The target is an AraC family transcriptional regulator, possibly a single domain of it.

Target sequence: MSRTSFTLKFKEKVAVFAIEYLTRWRMTVAGDRLVNSSTSVSAIARSLGYESQSAFSAAFKRVKGCSPRQYGPDGQSVGGAALVN

Starting antibody Fv, numbered sequentially along each chain: VH: EVQLQESGPSLVKPSQTLSLTCSVTGDSITSDDWSWIRKFPGNKLEYMGYIFGDGYTNYHPSLKSRISITRDTSKNQYYLQLNSVTTEDTATYYCASEESLVWGAGTTVTVSS VL: DIVLTQSPATLSVTPGDSVSLSCRASQSVYDFLHWYQQKSHESPRLLIKYASTLASGIPSRFSGSGSGTDFTLSINSVETEDFGMYFCQQDYINTQTFGGGTKLEIK

All structures and binding effects here come from prediction, not laboratory measurement.

Round 1. Would light F32→T be predicted to mature affinity?

Result: No, predicted affinity stays flat. In CDR-L1, light F32 lies against A43 and R46 of a target helix. The smaller threonine keeps only A43, while light D91 gains a hydrogen bond to target S42, perhaps offsetting the loss. The starting antibody remains the working design.

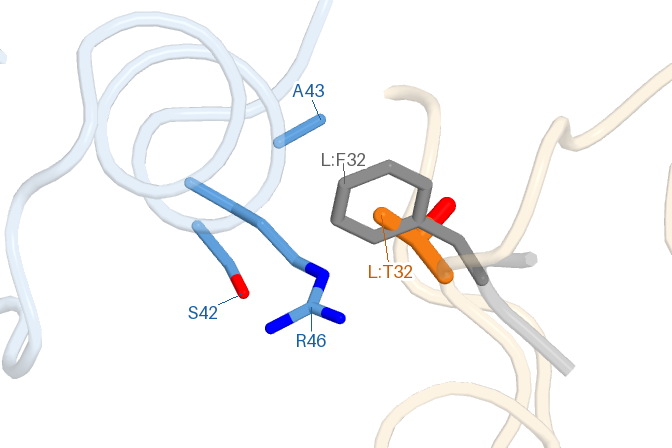
Light F32→T beside target S42, A43 and R46, with the old side chain gray, the new one orange and target residues blue. Only one of the repeated predictions is pictured each time, with dashes for its possible hydrogen bonds; the text follows the consensus of the predictions, so the two can differ.

Round 2. Is the modelled effect of heavy D33→E + Y56→N + E99→P enhancing, neutral or detrimental?

Result: Detrimental. Originally, heavy D33 (CDR-H1) forms a salt bridge with target R69, heavy Y56 (CDR-H2) rests on target Q70, and heavy E99 (CDR-H3) hydrogen-bonds to target Q53 and S54. The variant has no reliable pose and is discarded. Proline cannot make glutamate's side-chain bonds, but no replacement can be singled out.

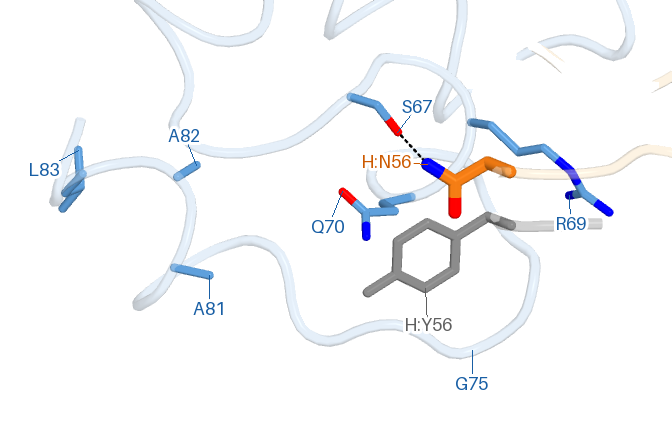
Heavy Y56→N near target R69, Q70 and G75.

Round 3. Which is predicted to bind more strongly, heavy F52→W + heavy N58→R + light F32→N or the working design?

Result: The variant, which becomes the working design. In CDR-H2, the larger ring of heavy W52 adds target S67 to the existing R69 contact. Heavy R58 gives up a hydrogen bond to the target D74 backbone and only grazes P73. Light N32 trades packing on target R46 for a hydrogen bond to S42, which light D91 also picks up. Heavy E99 loses its bond to the target Q53 backbone. The credit belongs to the set.

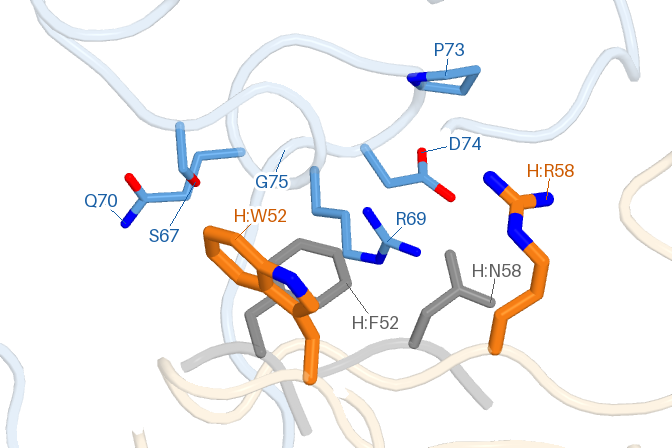
Heavy F52→W + N58→R among target S67, R69, P73 and D74.

Round 4. Would heavy D33→E + Y56→N count as affinity-maturing in the model?

Result: No, affinity looks level, and neither is kept. The pose shifts, but heavy E33 preserves the salt bridge to target R69. Heavy N56 exchanges packing on target Q76 for glancing contact with Q70 and G80. This tolerance casts suspicion on the proline in round 2, although the background differs.

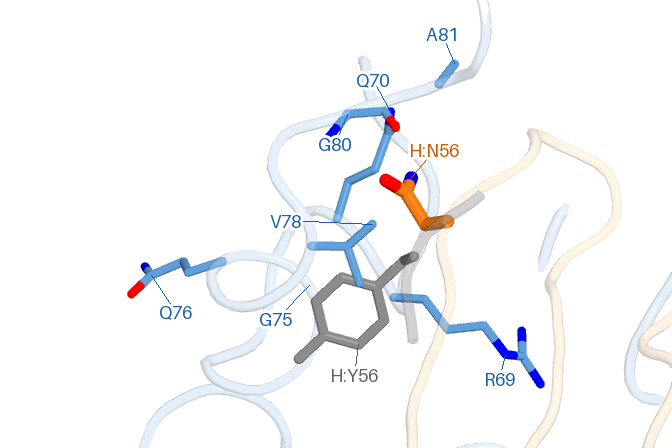
Heavy Y56→N near target Q70, Q76 and G80.

Round 5. Classify the predicted effect of heavy Y56→F: enhancing, neutral or detrimental?

Result: Neutral, so the tyrosine stays. Without its hydroxyl, the ring spreads its contact from target Q76 to R69, Q70 and G75 as well. Meanwhile light Y50 loses a hydrogen bond to target S42, possibly cancelling any benefit.

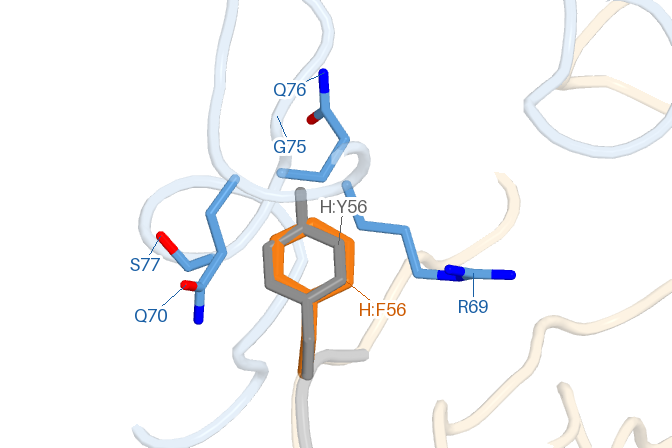
Heavy Y56→F with target R69, Q70, G75 and Q76, the old binder laid onto the new pose.

Round 6. Rank heavy D33→G against the working design: which has the higher computed affinity?

Result: The variant appears stronger and is carried forward. Glycine abandons the salt bridge and packing with target R69, and light Y50 loses its bond to target S42. However, heavy W52 now reaches target Q53, and heavy E99 regains that residue's backbone. Removing the side chain may let its neighbours settle, which neither aspartate nor glutamate seems to allow.

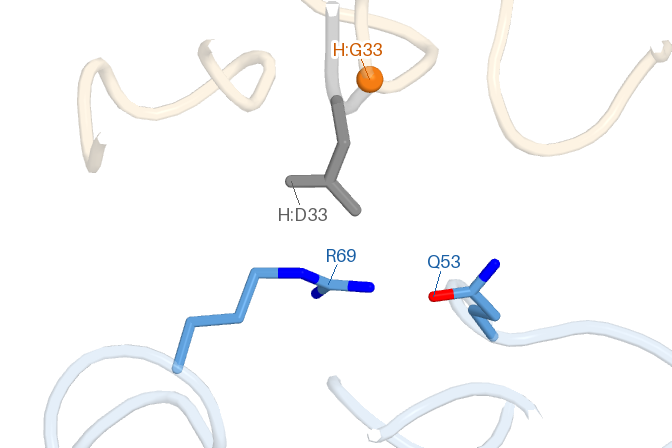
Heavy D33→G beside target Q53 and R69.

Round 7. Is heavy W52→F expected to mature affinity?

Result: No, it erodes predicted affinity, and tryptophan stays. Heavy W52 touches both target Q53 and R69, whereas phenylalanine reaches only R69. The larger ring probably earns its place by spanning the two.

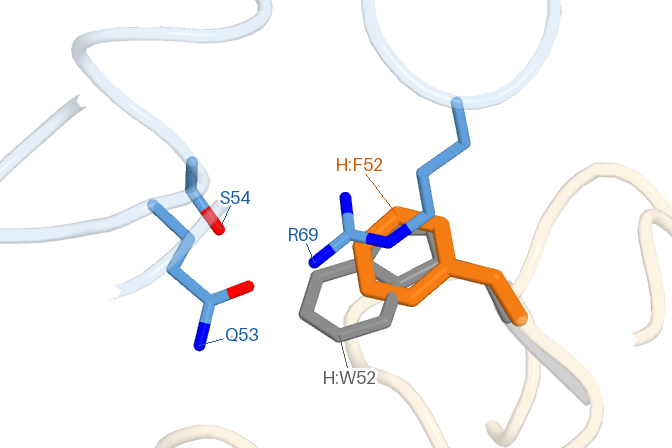
Heavy W52→F with target Q53, S54 and R69.

Round 8. Does heavy Y50→R come out as enhancing, neutral or detrimental in the prediction?

Result: Strongly detrimental, and it is dropped. Heavy Y50 in CDR-H2 lies against target R69, and arginine leaves no dependable pose. Aromatic rings suit arginine's flat, charged end, while a second positive charge would likely repel it.

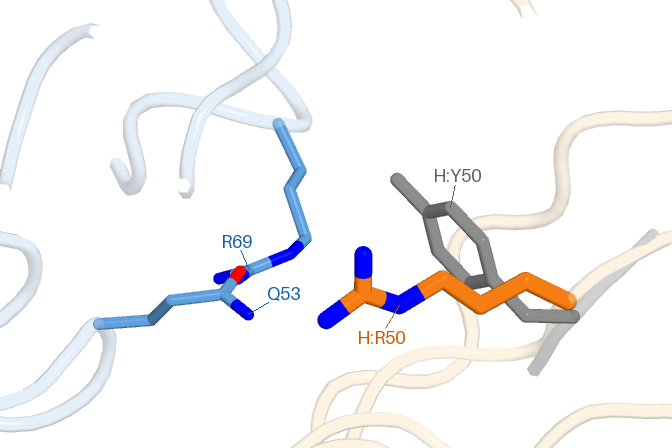
Heavy Y50→R near target Q53 and R69, the variant laid onto the earlier design's pose.

Round 9. Between heavy E99→S and the working design, which is modelled as the stronger binder?

Result: The working design, which stands. Heavy E99 hydrogen-bonds to the backbone of target Q53 and S54 and to the S54 side chain. Serine, apparently too short, holds no lasting contact, and new packing of heavy Y56 on target G75 does not compensate.

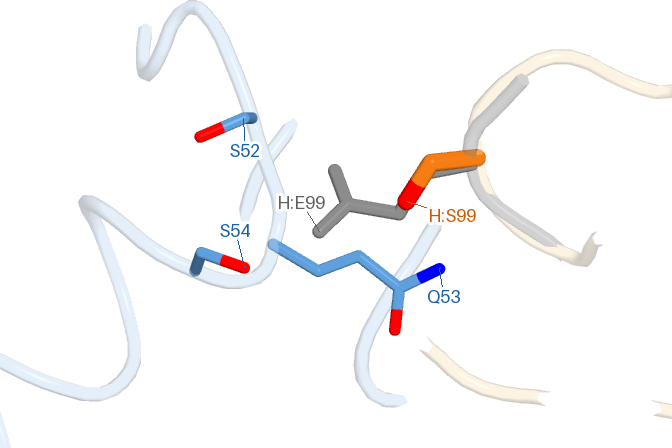
Heavy E99→S beside target S52, Q53 and S54.

Round 10. Would heavy Y50→D be a maturing replacement by prediction?

Result: No, predicted affinity falls sharply, and it is set aside. Aspartate does form a salt bridge with target R69, but the pose moves and light D91 loses its bond to target S42. With both charges faring badly, the ring's packing seems to be what matters here.

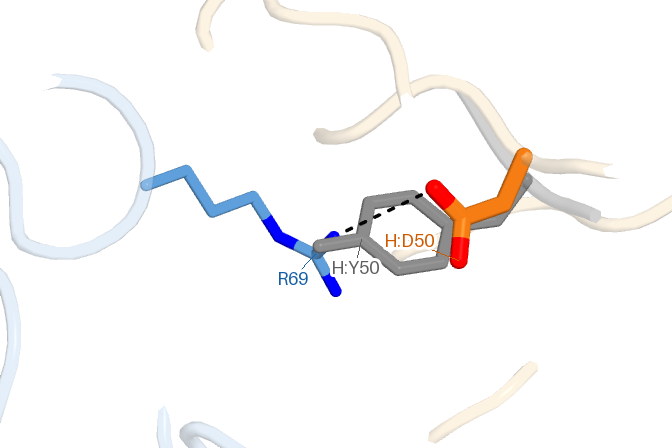
Heavy Y50→D facing target R69.

Round 11. Classify heavy W52→F + light N32→L + light I93→S by computed affinity: enhancing, neutral or detrimental?

Result: Detrimental, so none is adopted. Heavy F52 again misses target Q53. Light L32 packs against target A43 and R46 but cannot hydrogen-bond to S42. In CDR-L3, light S93 merely skims target S38 and S40, where isoleucine rested on S38. Heavy Y50 gains a hydrogen bond to target R69. Since heavy W52→F hurts alone, the light replacements cannot be judged separately.

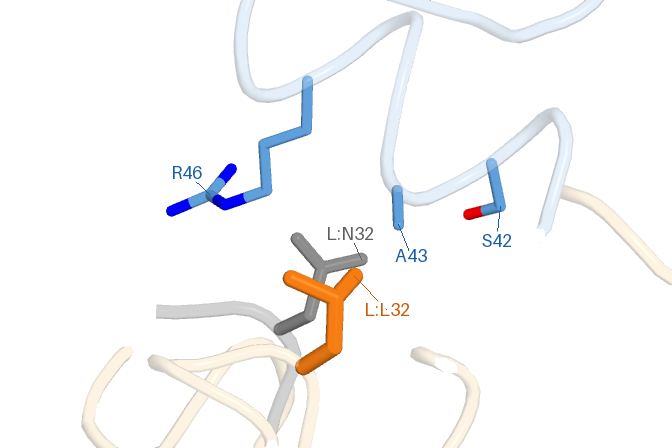
Light N32→L beside target S42, A43 and R46.

Round 12. Rank light I93→T against the working design: which is expected to bind more strongly?

Result: The variant, now the working design. Threonine only brushes target S38 and S40, giving up isoleucine's packing on S38, so the contacts do not explain the gain. A smaller, polar side chain may simply suit this polar target loop.

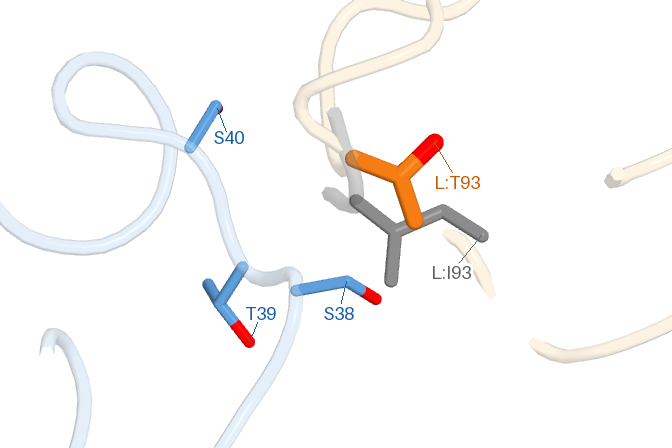
Light I93→T beside target S38, T39 and S40.

Round 13. Would heavy Y56→F + light Y50→F be considered affinity-maturing in the model?

Result: Yes, predicted affinity rises, and both are kept. Heavy F56 retains target R69 and Q70, exchanging S77 and L83 for G75. In CDR-L2, light F50 stays against target R46, and light D31 adds packing on that arginine. Heavy Y56→F was neutral in an earlier background, but light Y50→F has no separate test, so the source of the gain is unresolved.

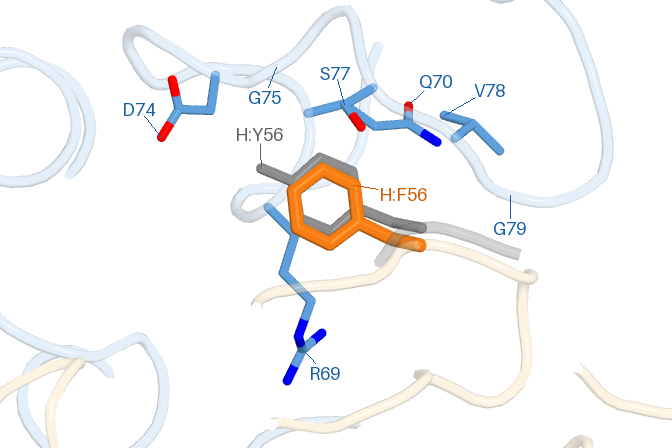
Heavy Y56→F near target R69, Q70, G75 and S77.

Round 14. Is heavy E99→L + light D91→N predicted to be enhancing, neutral or detrimental?

Result: Strongly detrimental, with no trustworthy pose, and the pair is rejected. Leucine cannot reproduce the hydrogen bonds of heavy E99 to target Q53 and S54. Asparagine removes the charge from light D91 in CDR-L3, which bonds to target S42 and, through its backbone, S40. Either replacement or both could be responsible.

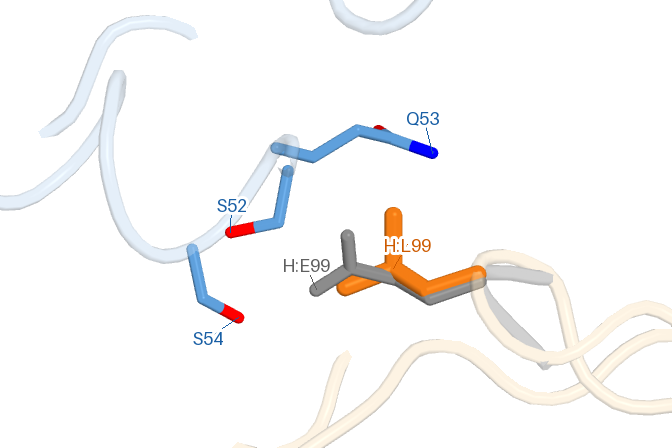
Heavy E99→L near target S52, Q53 and S54, the variant laid onto the earlier design's pose.

Round 15. Which has the stronger predicted binding, light N32→F or the working design?

Result: The working design, by a wide margin, so asparagine stays. Phenylalanine restores packing on target R46 but forfeits the hydrogen bond to S42. Heavy E99 also loses its bonds to target S54, and light D31 its packing on target R46. The ring's bulk may disturb the wider fit. Since threonine brought no gain in round 1, asparagine's bond to S42 probably matters alongside size.

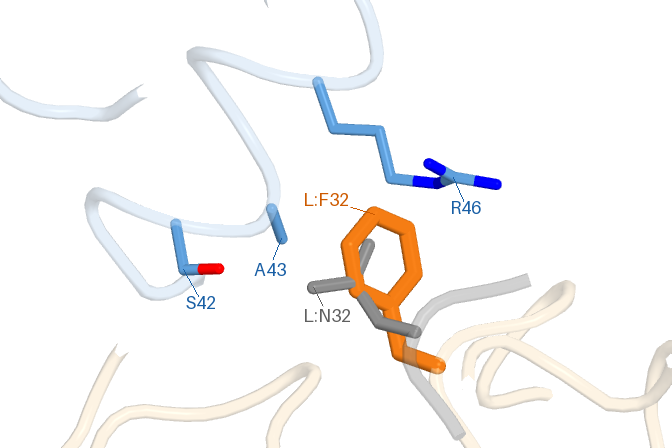
Light N32→F beside target S42, A43 and R46.

Round 16. Would light T93→L be expected to mature affinity?

Result: No, it greatly erodes predicted affinity and is not kept. Threonine's faint contact with target S38 and S40 disappears, the pose shifts, and heavy E99 loses its bond to the target Q53 backbone. Like isoleucine, leucine may be too large or greasy here, and its different branching may worsen the fit.

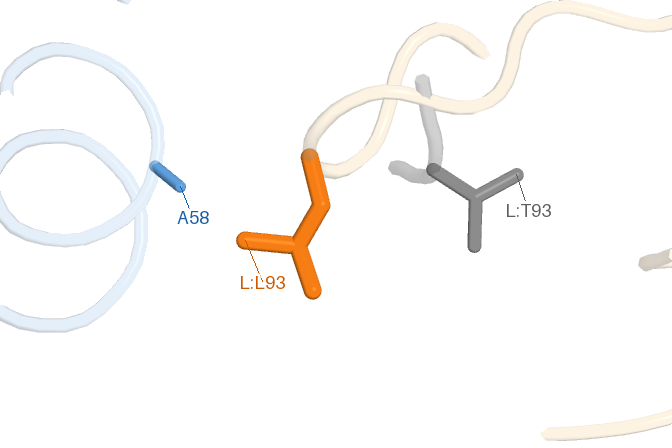
Light T93→L with target A58, the old binder laid onto the new pose.

The best design comes from round 13 and carries heavy D33→G + F52→W + Y56→F + N58→R and light F32→N + Y50→F + I93→T. It is predicted to bind far better than the start, with a confidently modelled interface.

Final sequence: VH: EVQLQESGPSLVKPSQTLSLTCSVTGDSITSDGWSWIRKFPGNKLEYMGYIWGDGFTRYHPSLKSRISITRDTSKNQYYLQLNSVTTEDTATYYCASEESLVWGAGTTVTVSS VL: DIVLTQSPATLSVTPGDSVSLSCRASQSVYDNLHWYQQKSHESPRLLIKFASTLASGIPSRFSGSGSGTDFTLSINSVETEDFGMYFCQQDYTNTQTFGGGTKLEIK

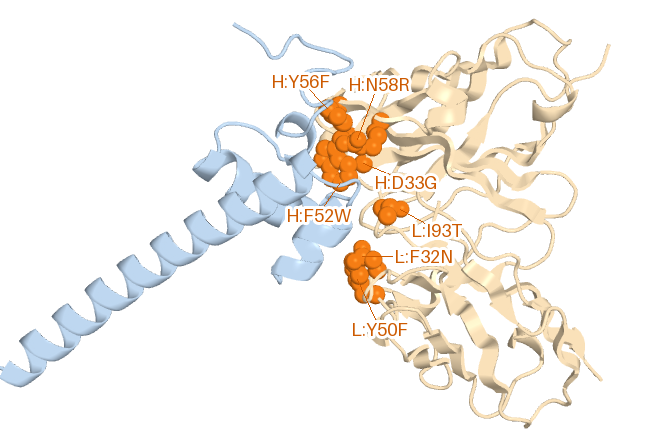
The whole final complex, target pale blue and binder pale orange, with side chains that differ from the start as orange spheres.

The predictions favor aromatic rings around target R69: tyrosine at heavy 50, tryptophan at heavy 52 to reach target Q53 too, and phenylalanine at the more tolerant heavy 56. They prefer glycine at heavy 33, and glutamate at heavy 99 to hydrogen-bond with target Q53 and S54. Heavy R58 ends in a salt bridge with target D74, though its own contribution is untested.

On the light chain, they favor N32 and D91 bonding to target S42, with D31 and F50 providing charge and a ring against target R46. Light Y92 and N94 hold the target S38–S40 loop through backbone hydrogen bonds, with a small, polar threonine between them. They disfavor a charge at heavy 50, a smaller ring at heavy 52, loss of the glutamate at heavy 99, phenylalanine at light 32 and large aliphatic side chains at light 93.